**Client:** The target is a Cthe-2314-like HEPN domain-containing protein: MKKMIEEEFENYRWYLNSYFPYTKISKNIDTVEFKEIFNNTLSLSKACQCLSSSDELNKYTSIIEYNLNNLLYFIPLNEMVSINVSIRNCVEYILKLIYFLENPSEDTITKGYRTMKDNKDKLKIFEENKNKVENTFRIYSERSNKVHLKSIPEGTLRSLLEKKLTKEYEKSDMNEIKHDIKHCFDFMLEIICFYEISLSTQQKLVMSKIVSNKWKTRIFNLK

The starting minibinder is: MSSSDEDLSEEEEERELRAGFRELLAEAEEDLEAMDESGDDADEEDREEARELIRALRRRLDR

In silico complex, binder last:
Amino acid sequence: MKKMIEEEFENYRWYLNSYFPYTKISKNIDTVEFKEIFNNTLSLSKACQCLSSSDELNKYTSIIEYNLNNLLYFIPLNEMVSINVSIRNCVEYILKLIYFLENPSEDTITKGYRTMKDNKDKLKIFEENKNKVENTFRIYSERSNKVHLKSIPEGTLRSLLEKKLTKEYEKSDMNEIKHDIKHCFDFMLEIICFYEISLSTQQKLVMSKIVSNKWKTRIFNLK
Amino acid sequence: MSSSDEDLSEEEEERELRAGFRELLAEAEEDLEAMDESGDDADEEDREEARELIRALRRRLDR
Repeated sequence: MKKMIEEEFENYRWYLNSYFPYTKISKNIDTVEFKEIFNNTLSLSKACQCLSSSDELNKYTSIIEYNLNNLLYFIPLNEMVSINVSIRNCVEYILKLIYFLENPSEDTITKGYRTMKDNKDKLKIFEENKNKVENTFRIYSERSNKVHLKSIPEGTLRSLLEKKLTKEYEKSDMNEIKHDIKHCFDFMLEIICFYEISLSTQQKLVMSKIVSNKWKTRIFNLK
Repeated sequence: MSSSDEDLSEEEEERELRAGFRELLAEAEEDLEAMDESGDDADEEDREEARELIRALRRRLDR
């Protein structure tokens, strides 16, 4: 985890310990899986902040960033429905951003998921990034399916709330969140590079502190 | 604005970029050394990415 993000992680731990002192929530975030989720979430948020200097792009990136903040709020609460909504909204607005970048004159904010899915093969980014585009749609579908409750939890209000705070995370759920958020960050980097989104020298240097070496080469167009 | 003012702005941007590139080069060299110390063959793609970045940065800084 980068030094800048490590400081933010300790602030986040302080927040959890300060507001939830009688639980083991802060221990639940000490896993390798959660630290990767946190790192990629803040990295994607930083990338969104760089793009938000454009008023037109800000319409999409501000919503992505809002849902990333919600993700970090809901994970320690073990609120899986809200986690699924947060991730679904992130991928939805990544897709809307792509449609805007390819057709700025269209109204992309109101474009529905089905319409975007049915037209994915017309996107220029699809030809060179088929797997990333298809995986983005897959994440949307899977998270949408998980939003629907199949059964109603039983118990008193108190017991239901306490169970969320004391239940250990399923390792498979944390791994799926980890993979989905890493995908969103990696795909955002591809979007920035593929569409040659204009970044200032300062913004490129900020981005270089949060990305792997192959992305540094691409962001600065060193090849 | 005169063309000499534009030239100074371009020179200032180039200086900032080159300073950033020297930092990135040092970081990439440190990363590669740390990967070589670990000896993990699973890191070969990461090592090649670092080598490619180092070569590209050295070429750019020689320009």

**Consultant:** All structures and binding effects here are predictions, so experiments might show something different.

**Client:** What do the binder swaps Ala50→Val and Glu52→Thr do?

**Consultant:** Ala50 grazes target Asn213, and Glu52 has no steady partner. The variant scores far below the start, which remains the working design. No reliable pose emerges, leaving the cause unclear.

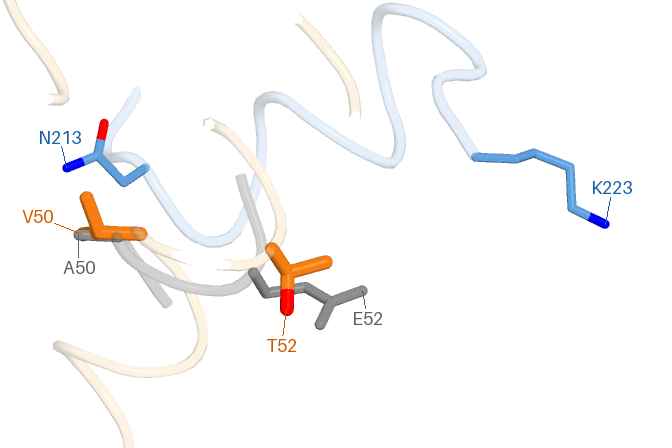
Ala50→Val and Glu52→Thr, with old side chains gray, new ones orange, and target Asn213 and Lys223 blue. Only one of the repeated predictions is pictured each time, with dashes for its possible hydrogen bonds; the text goes by what most predictions agree on, which may be fewer bonds.

**Client:** And Glu49→Asp with Glu52→Arg?

**Consultant:** Glu49, on the binder's second helix, rests against target Lys214; Glu52 is free. The pair is predicted to strengthen binding and joins the working design. Asp49 keeps that contact and Arg52 finds no steady partner, so contacts don't explain the gain.

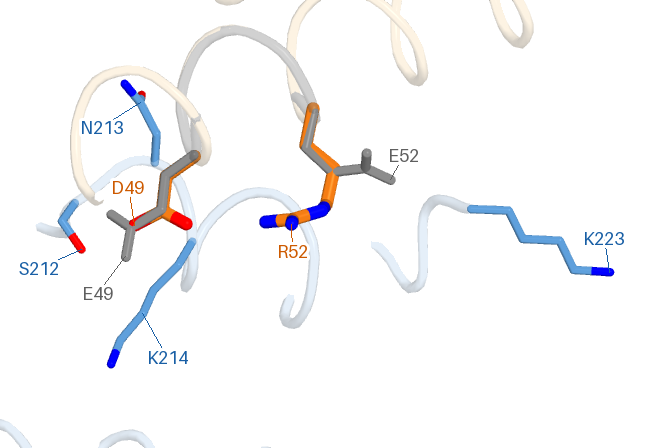
Glu49→Asp and Glu52→Arg with target Ser212, Asn213, Lys214 and Lys223.

**Client:** What about Phe21→Tyr and Glu23→Leu?

**Consultant:** On the first helix, Phe21 meets target Phe220 and Glu23 brushes target Lys209. These swaps are expected to hurt badly. Tyr21 still meets Phe220, but binder Leu24 leaves target Ser208. A hydroxyl may suit this greasy patch poorly, or the lost charge may matter.

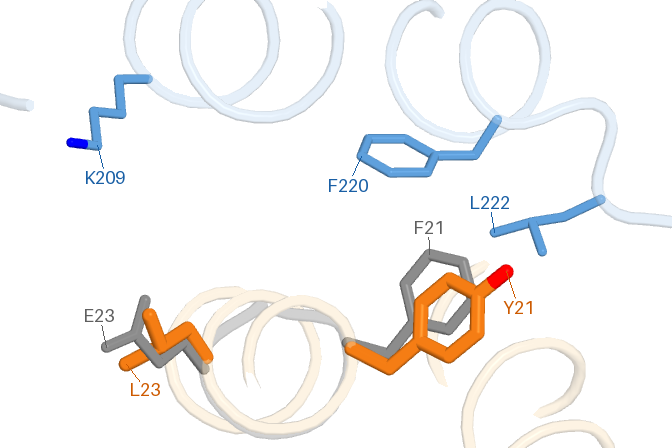
Phe21→Tyr and Glu23→Leu with target Lys209, Phe220 and Leu222.

**Client:** Ala50→Asn with Arg59→Gln?

**Consultant:** Ala50 borders target Asn213, and Arg59 hydrogen-bonds to the backbone of target Lys223. This scores far below the working design. Asn50 adds no contact, and Gln59 loses the bond, perhaps because glutamine is shorter.

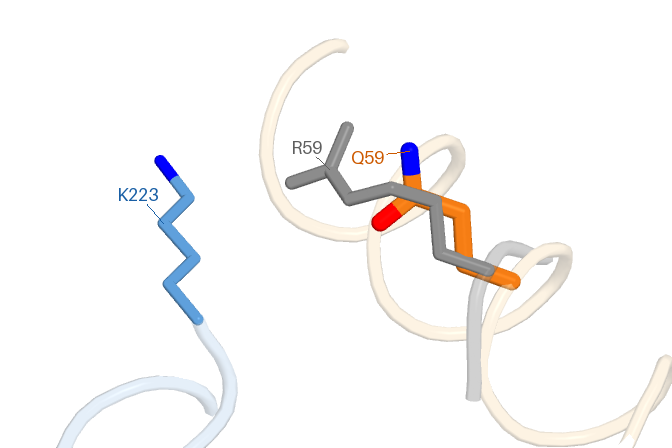
Arg59→Gln with target Lys223.

**Client:** How do Glu27→Asp and Asp49→Leu fare?

**Consultant:** Glu27 has no lasting contact, while Asp49 lies against target Lys214. Binding is predicted to weaken sharply. Asp27 stays unengaged, and Leu49 still touches the lysine but cannot complement its charge, a possible cost.

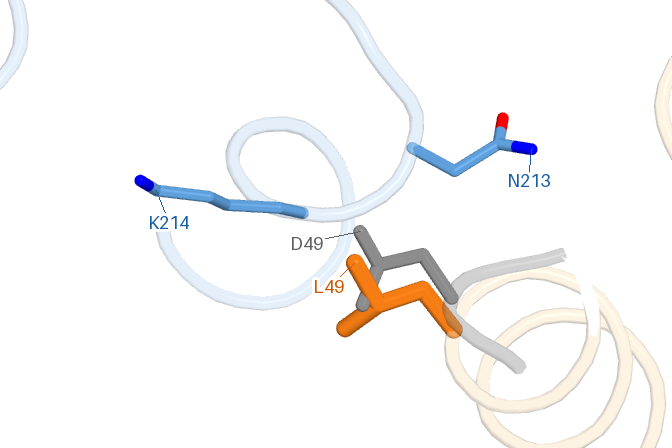
Asp49→Leu with target Asn213 and Lys214.

**Client:** And Leu24→Val with Asp49→Ser?

**Consultant:** Leu24 nestles among target Ser208, Lys216 and Phe220; Asp49 meets target Lys214. The variant scores far below the working design and cannot be placed reliably. Valine may be too short to bridge those three residues.

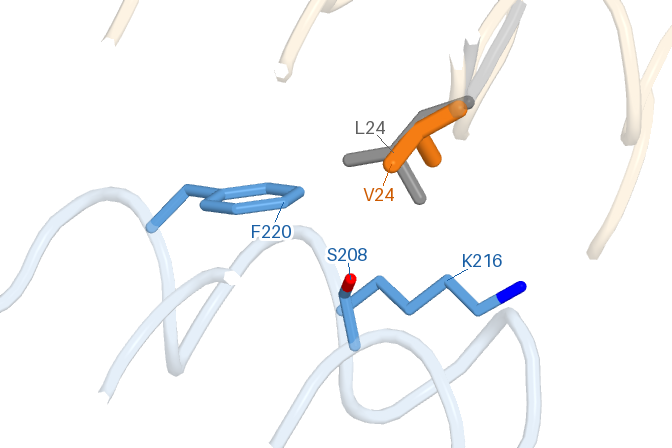
Leu24→Val with target Ser208, Lys216 and Phe220.

**Client:** What of Glu13→Pro and Ala50→Ile?

**Consultant:** Glu13 hydrogen-bonds to target Thr201, and Ala50 skims target Asn213. The pair is expected to hurt greatly, with no dependable pose. Proline cannot make that bond and may distort the first helix, while isoleucine may crowd its neighbours.

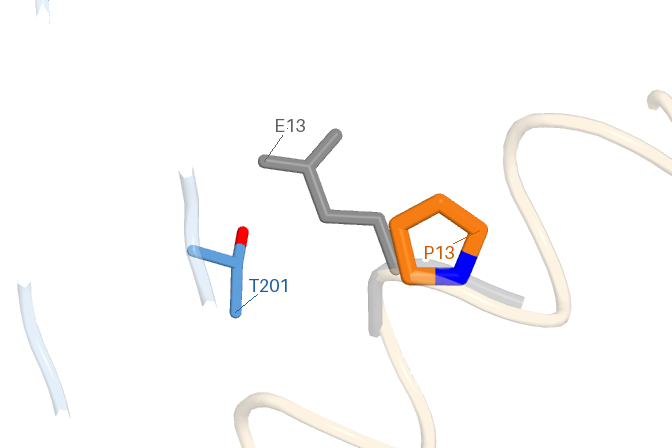
Glu13→Pro, overlaid on the earlier design's pose, with target Thr201.

**Client:** Glu13→Gln with Leu57→Pro?

**Consultant:** Glu13 bonds to target Thr201, and Leu57 leans on target Leu222. Predicted binding weakens greatly, and the pose is uncertain. Proline probably disrupts the second helix and its hydrophobic contact.

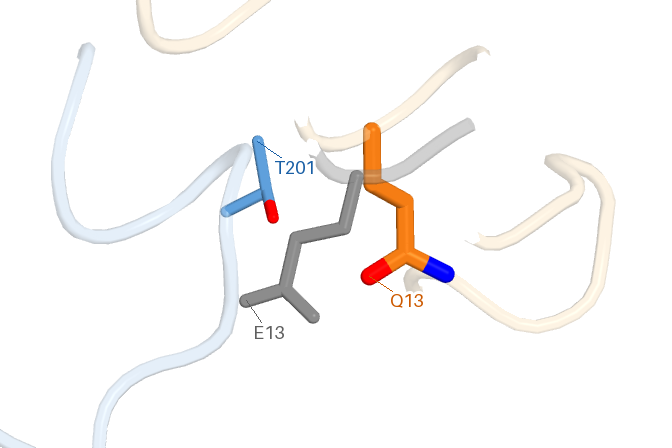
Glu13→Gln with target Thr201.

**Client:** How about Asp49→Tyr and Ala56→Ile?

**Consultant:** The old residues touch target Lys214 and Leu222, respectively. This scores far below the working design. Tyr49 adds target Asn213, and new polar contacts form elsewhere, but binder Leu57 loses Leu222. The bulkier Ile56, which keeps that contact, may displace it.

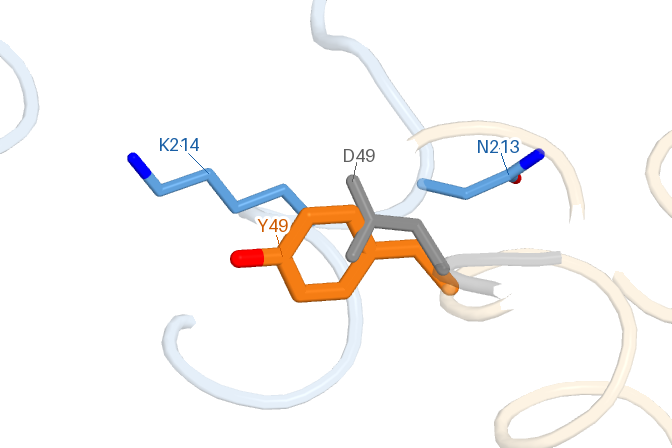
Asp49→Tyr with target Asn213 and Lys214.

**Client:** And Leu53→Ile with Leu57→Val?

**Consultant:** Leu53 sits against target Asn213, Lys216 and Thr217, and Leu57 against target Leu222. The swaps are expected to hurt severely, and no trustworthy pose results. Both new side chains branch near the backbone, which may spoil the fit and the helix.

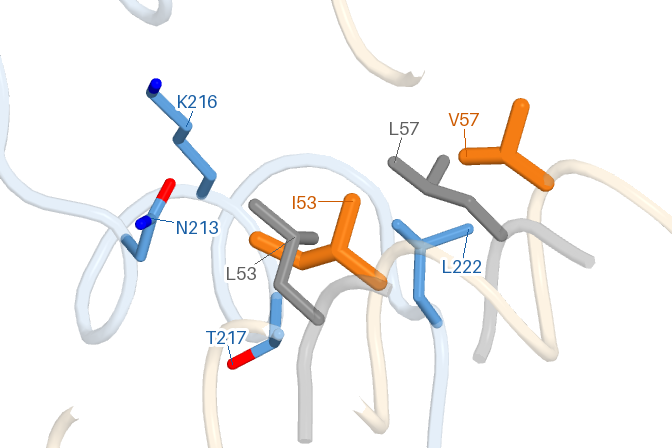
Leu53→Ile and Leu57→Val with target Asn213, Lys216, Thr217 and Leu222.

**Client:** What happens with Glu13→Gln and Glu16→Leu?

**Consultant:** Glu13 bonds to target Thr201; Glu16 lies across target Thr201 and Leu205. The variant scores about level with the working design, which stays. Leu16 keeps both contacts, while Gln13 loses the hydrogen bond. Both swaps may be neutral, or they may cancel.

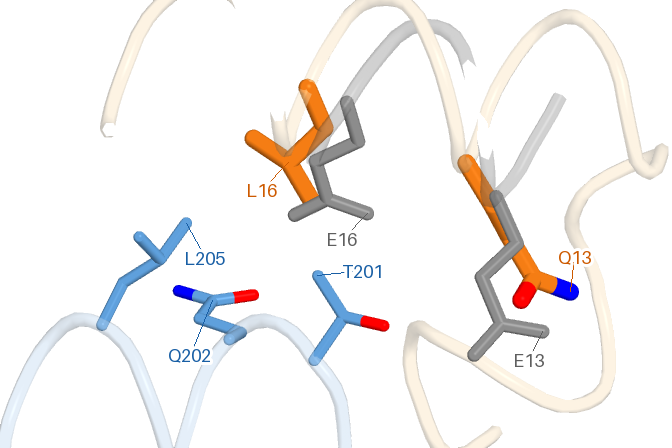
Glu16→Leu and Glu13→Gln with target Thr201, Gln202 and Leu205.

**Client:** Asp49→Trp with Arg59→Tyr?

**Consultant:** Asp49 touches target Lys214, and Arg59 bonds to target Lys223's backbone. The pair is predicted to weaken binding. Trp49 spreads onto target Asn213 and Thr217, but Tyr59 disengages. The extra surface may not repay the lost bond and charges.

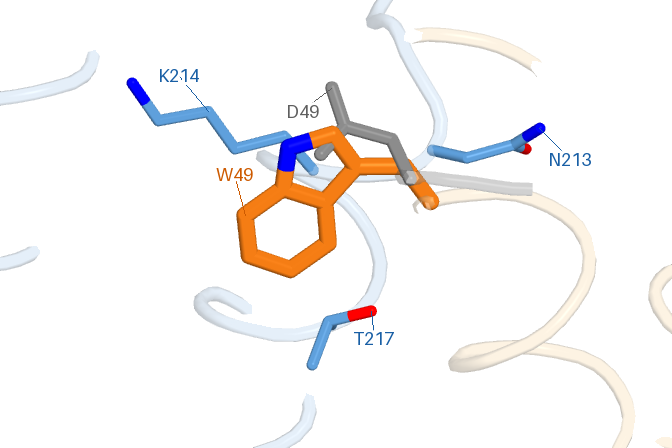
Asp49→Trp with target Asn213, Lys214 and Thr217.

**Client:** And Asp49→Glu with Ala50→Pro?

**Consultant:** Asp49 rests on target Lys214, with Ala50 just reaching target Asn213. This scores far below the working design. Both new residues make only glancing contact, and proline inside a helix is the likelier culprit.

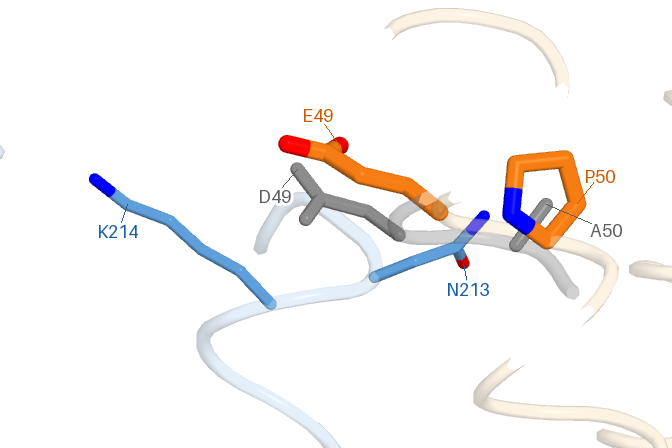
Asp49→Glu and Ala50→Pro with target Asn213 and Lys214.

**Client:** What about Phe21→Tyr with Glu23→Gln?

**Consultant:** Phe21 contacts target Phe220, and Glu23 grazes target Lys209. The swaps are expected to hurt substantially, though both contacts persist. Both Tyr21 variants also remove Glu23's charge, so hydroxyl and charge effects cannot be separated.

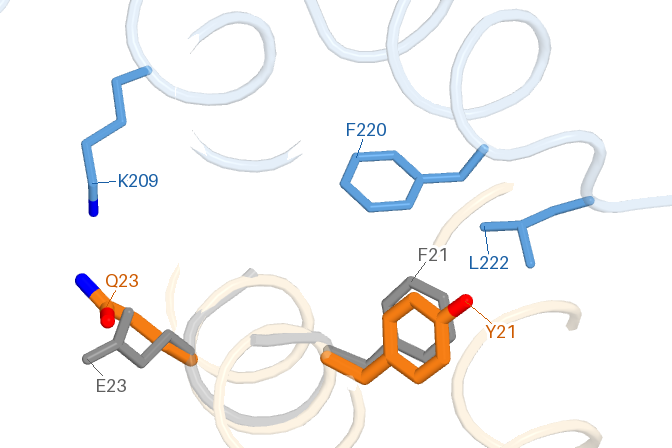
Phe21→Tyr and Glu23→Gln with target Lys209, Phe220 and Leu222.

**Client:** Leu17→Phe and Leu57→Ala?

**Consultant:** Leu17 spans target Thr201 and Phe220, while Leu57 meets target Leu222. Binding is predicted to weaken drastically, with no settled pose. Phenylalanine may be too bulky, alanine too small, or both.

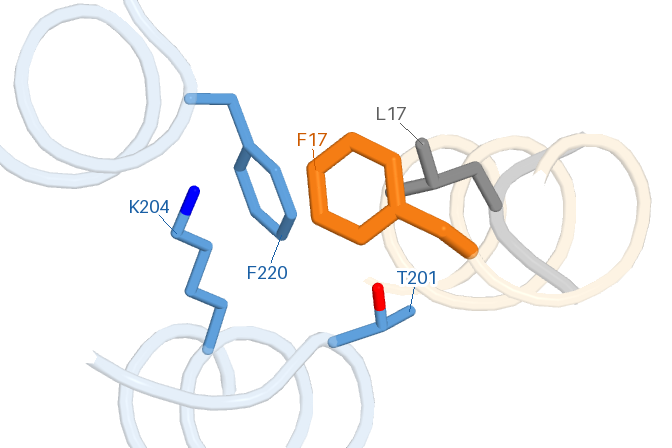
Leu17→Phe, overlaid on the earlier design's pose, with target Thr201, Lys204 and Phe220.

**Client:** How do Glu16→Leu and Ala56→Gly fare?

**Consultant:** Glu16 lies on target Thr201 and Leu205, and Ala56 on target Leu222. This variant scores above the working design and replaces it. Leu16 keeps both partners and adds target Gln202, Gly56 only brushes Leu222, and binder Arg52 reaches target Thr217. Leucine plausibly suits the nonpolar Leu205, but it brings no net gain alongside Gln13, so neither swap earns sole credit.

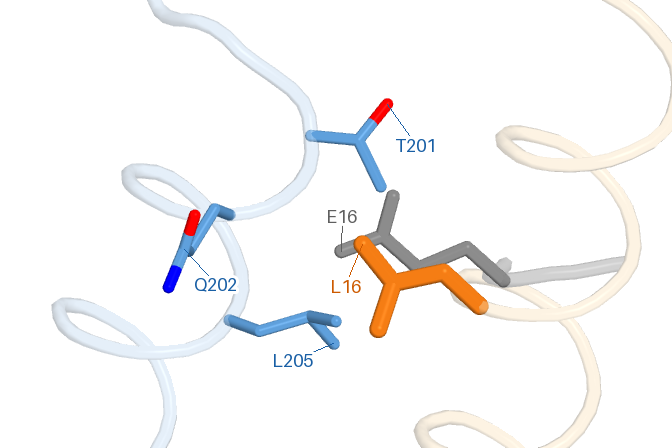
Glu16→Leu with target Thr201, Gln202 and Leu205.

**Client:** And Glu13→Tyr with Asp31→Arg?

**Consultant:** Glu13 hydrogen-bonds to target Thr201, and Asp31 skims target Asn213. The pair is expected to hurt badly. Tyr13 touches Thr201 without bonding, and Arg31 approaches target Lys216, where like charges probably repel.

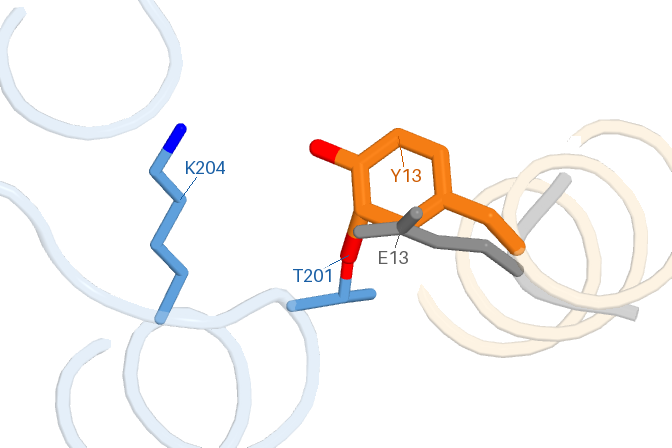
Glu13→Tyr with target Thr201 and Lys204.

**Client:** What about Arg52→Gln and Leu53→Tyr?

**Consultant:** Arg52 rests on target Thr217, and Leu53 on target Asn213 and Lys216. This scores far below the working design. Gln52 scarcely reaches Thr217, while Tyr53 meets target Lys216, Phe220 and Leu222. The binder shifts, costing its Leu16 and Leu17 contacts, perhaps because the ring cannot fit in leucine's space.

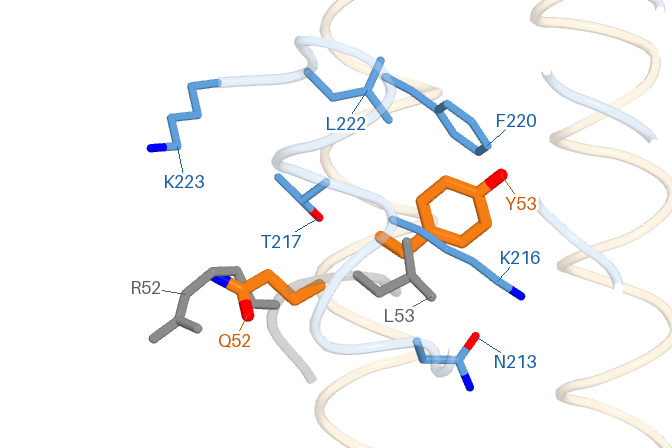
Leu53→Tyr and Arg52→Gln with target Asn213, Lys216, Thr217, Phe220 and Leu222.

**Client:** Which design is best overall?

**Consultant:** The one carrying Glu16→Leu, Glu49→Asp, Glu52→Arg and Ala56→Gly, which scores far above the start and has a confidently modelled interface: MSSSDEDLSEEEEERLLRAGFRELLAEAEEDLEAMDESGDDADEEDREDARRLIRGLRRRLDR

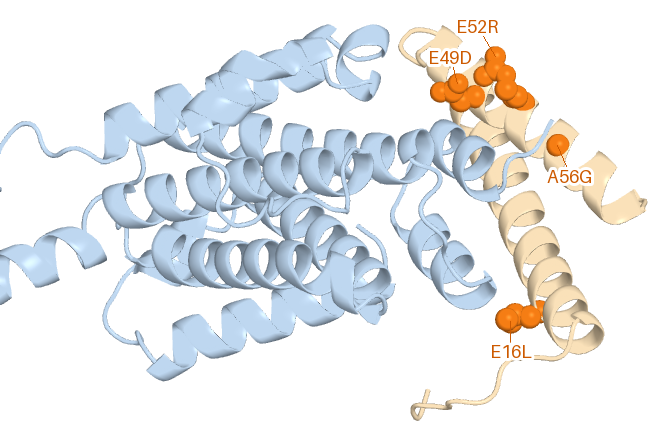
The final complex, with the target pale blue, the binder pale orange and changed side chains as orange spheres.

**Client:** So what does this target want?

**Consultant:** The predictions favor a closely fitted hydrophobic core: binder Leu17, Phe21 and Leu24 around target Phe220, Leu53 against target Asn213 and Lys216, Leu57 on target Leu222, and Leu16 by target Leu205.

Around that core, they favor polar partners. Binder Glu13 hydrogen-bonds to target Thr201, and Arg59 to target Lys223's backbone. In the best design, Glu23 and Glu27 form salt bridges with target Lys209, Asp49 meets target Lys214, and Arg52 lies on target Thr217.

Because the swaps come in pairs, single-position lessons are inferences. Still, the predictions favor keeping binder positions 50 and 56 small, and avoiding helix prolines, reshaped core side chains and positive charge near target Lys216.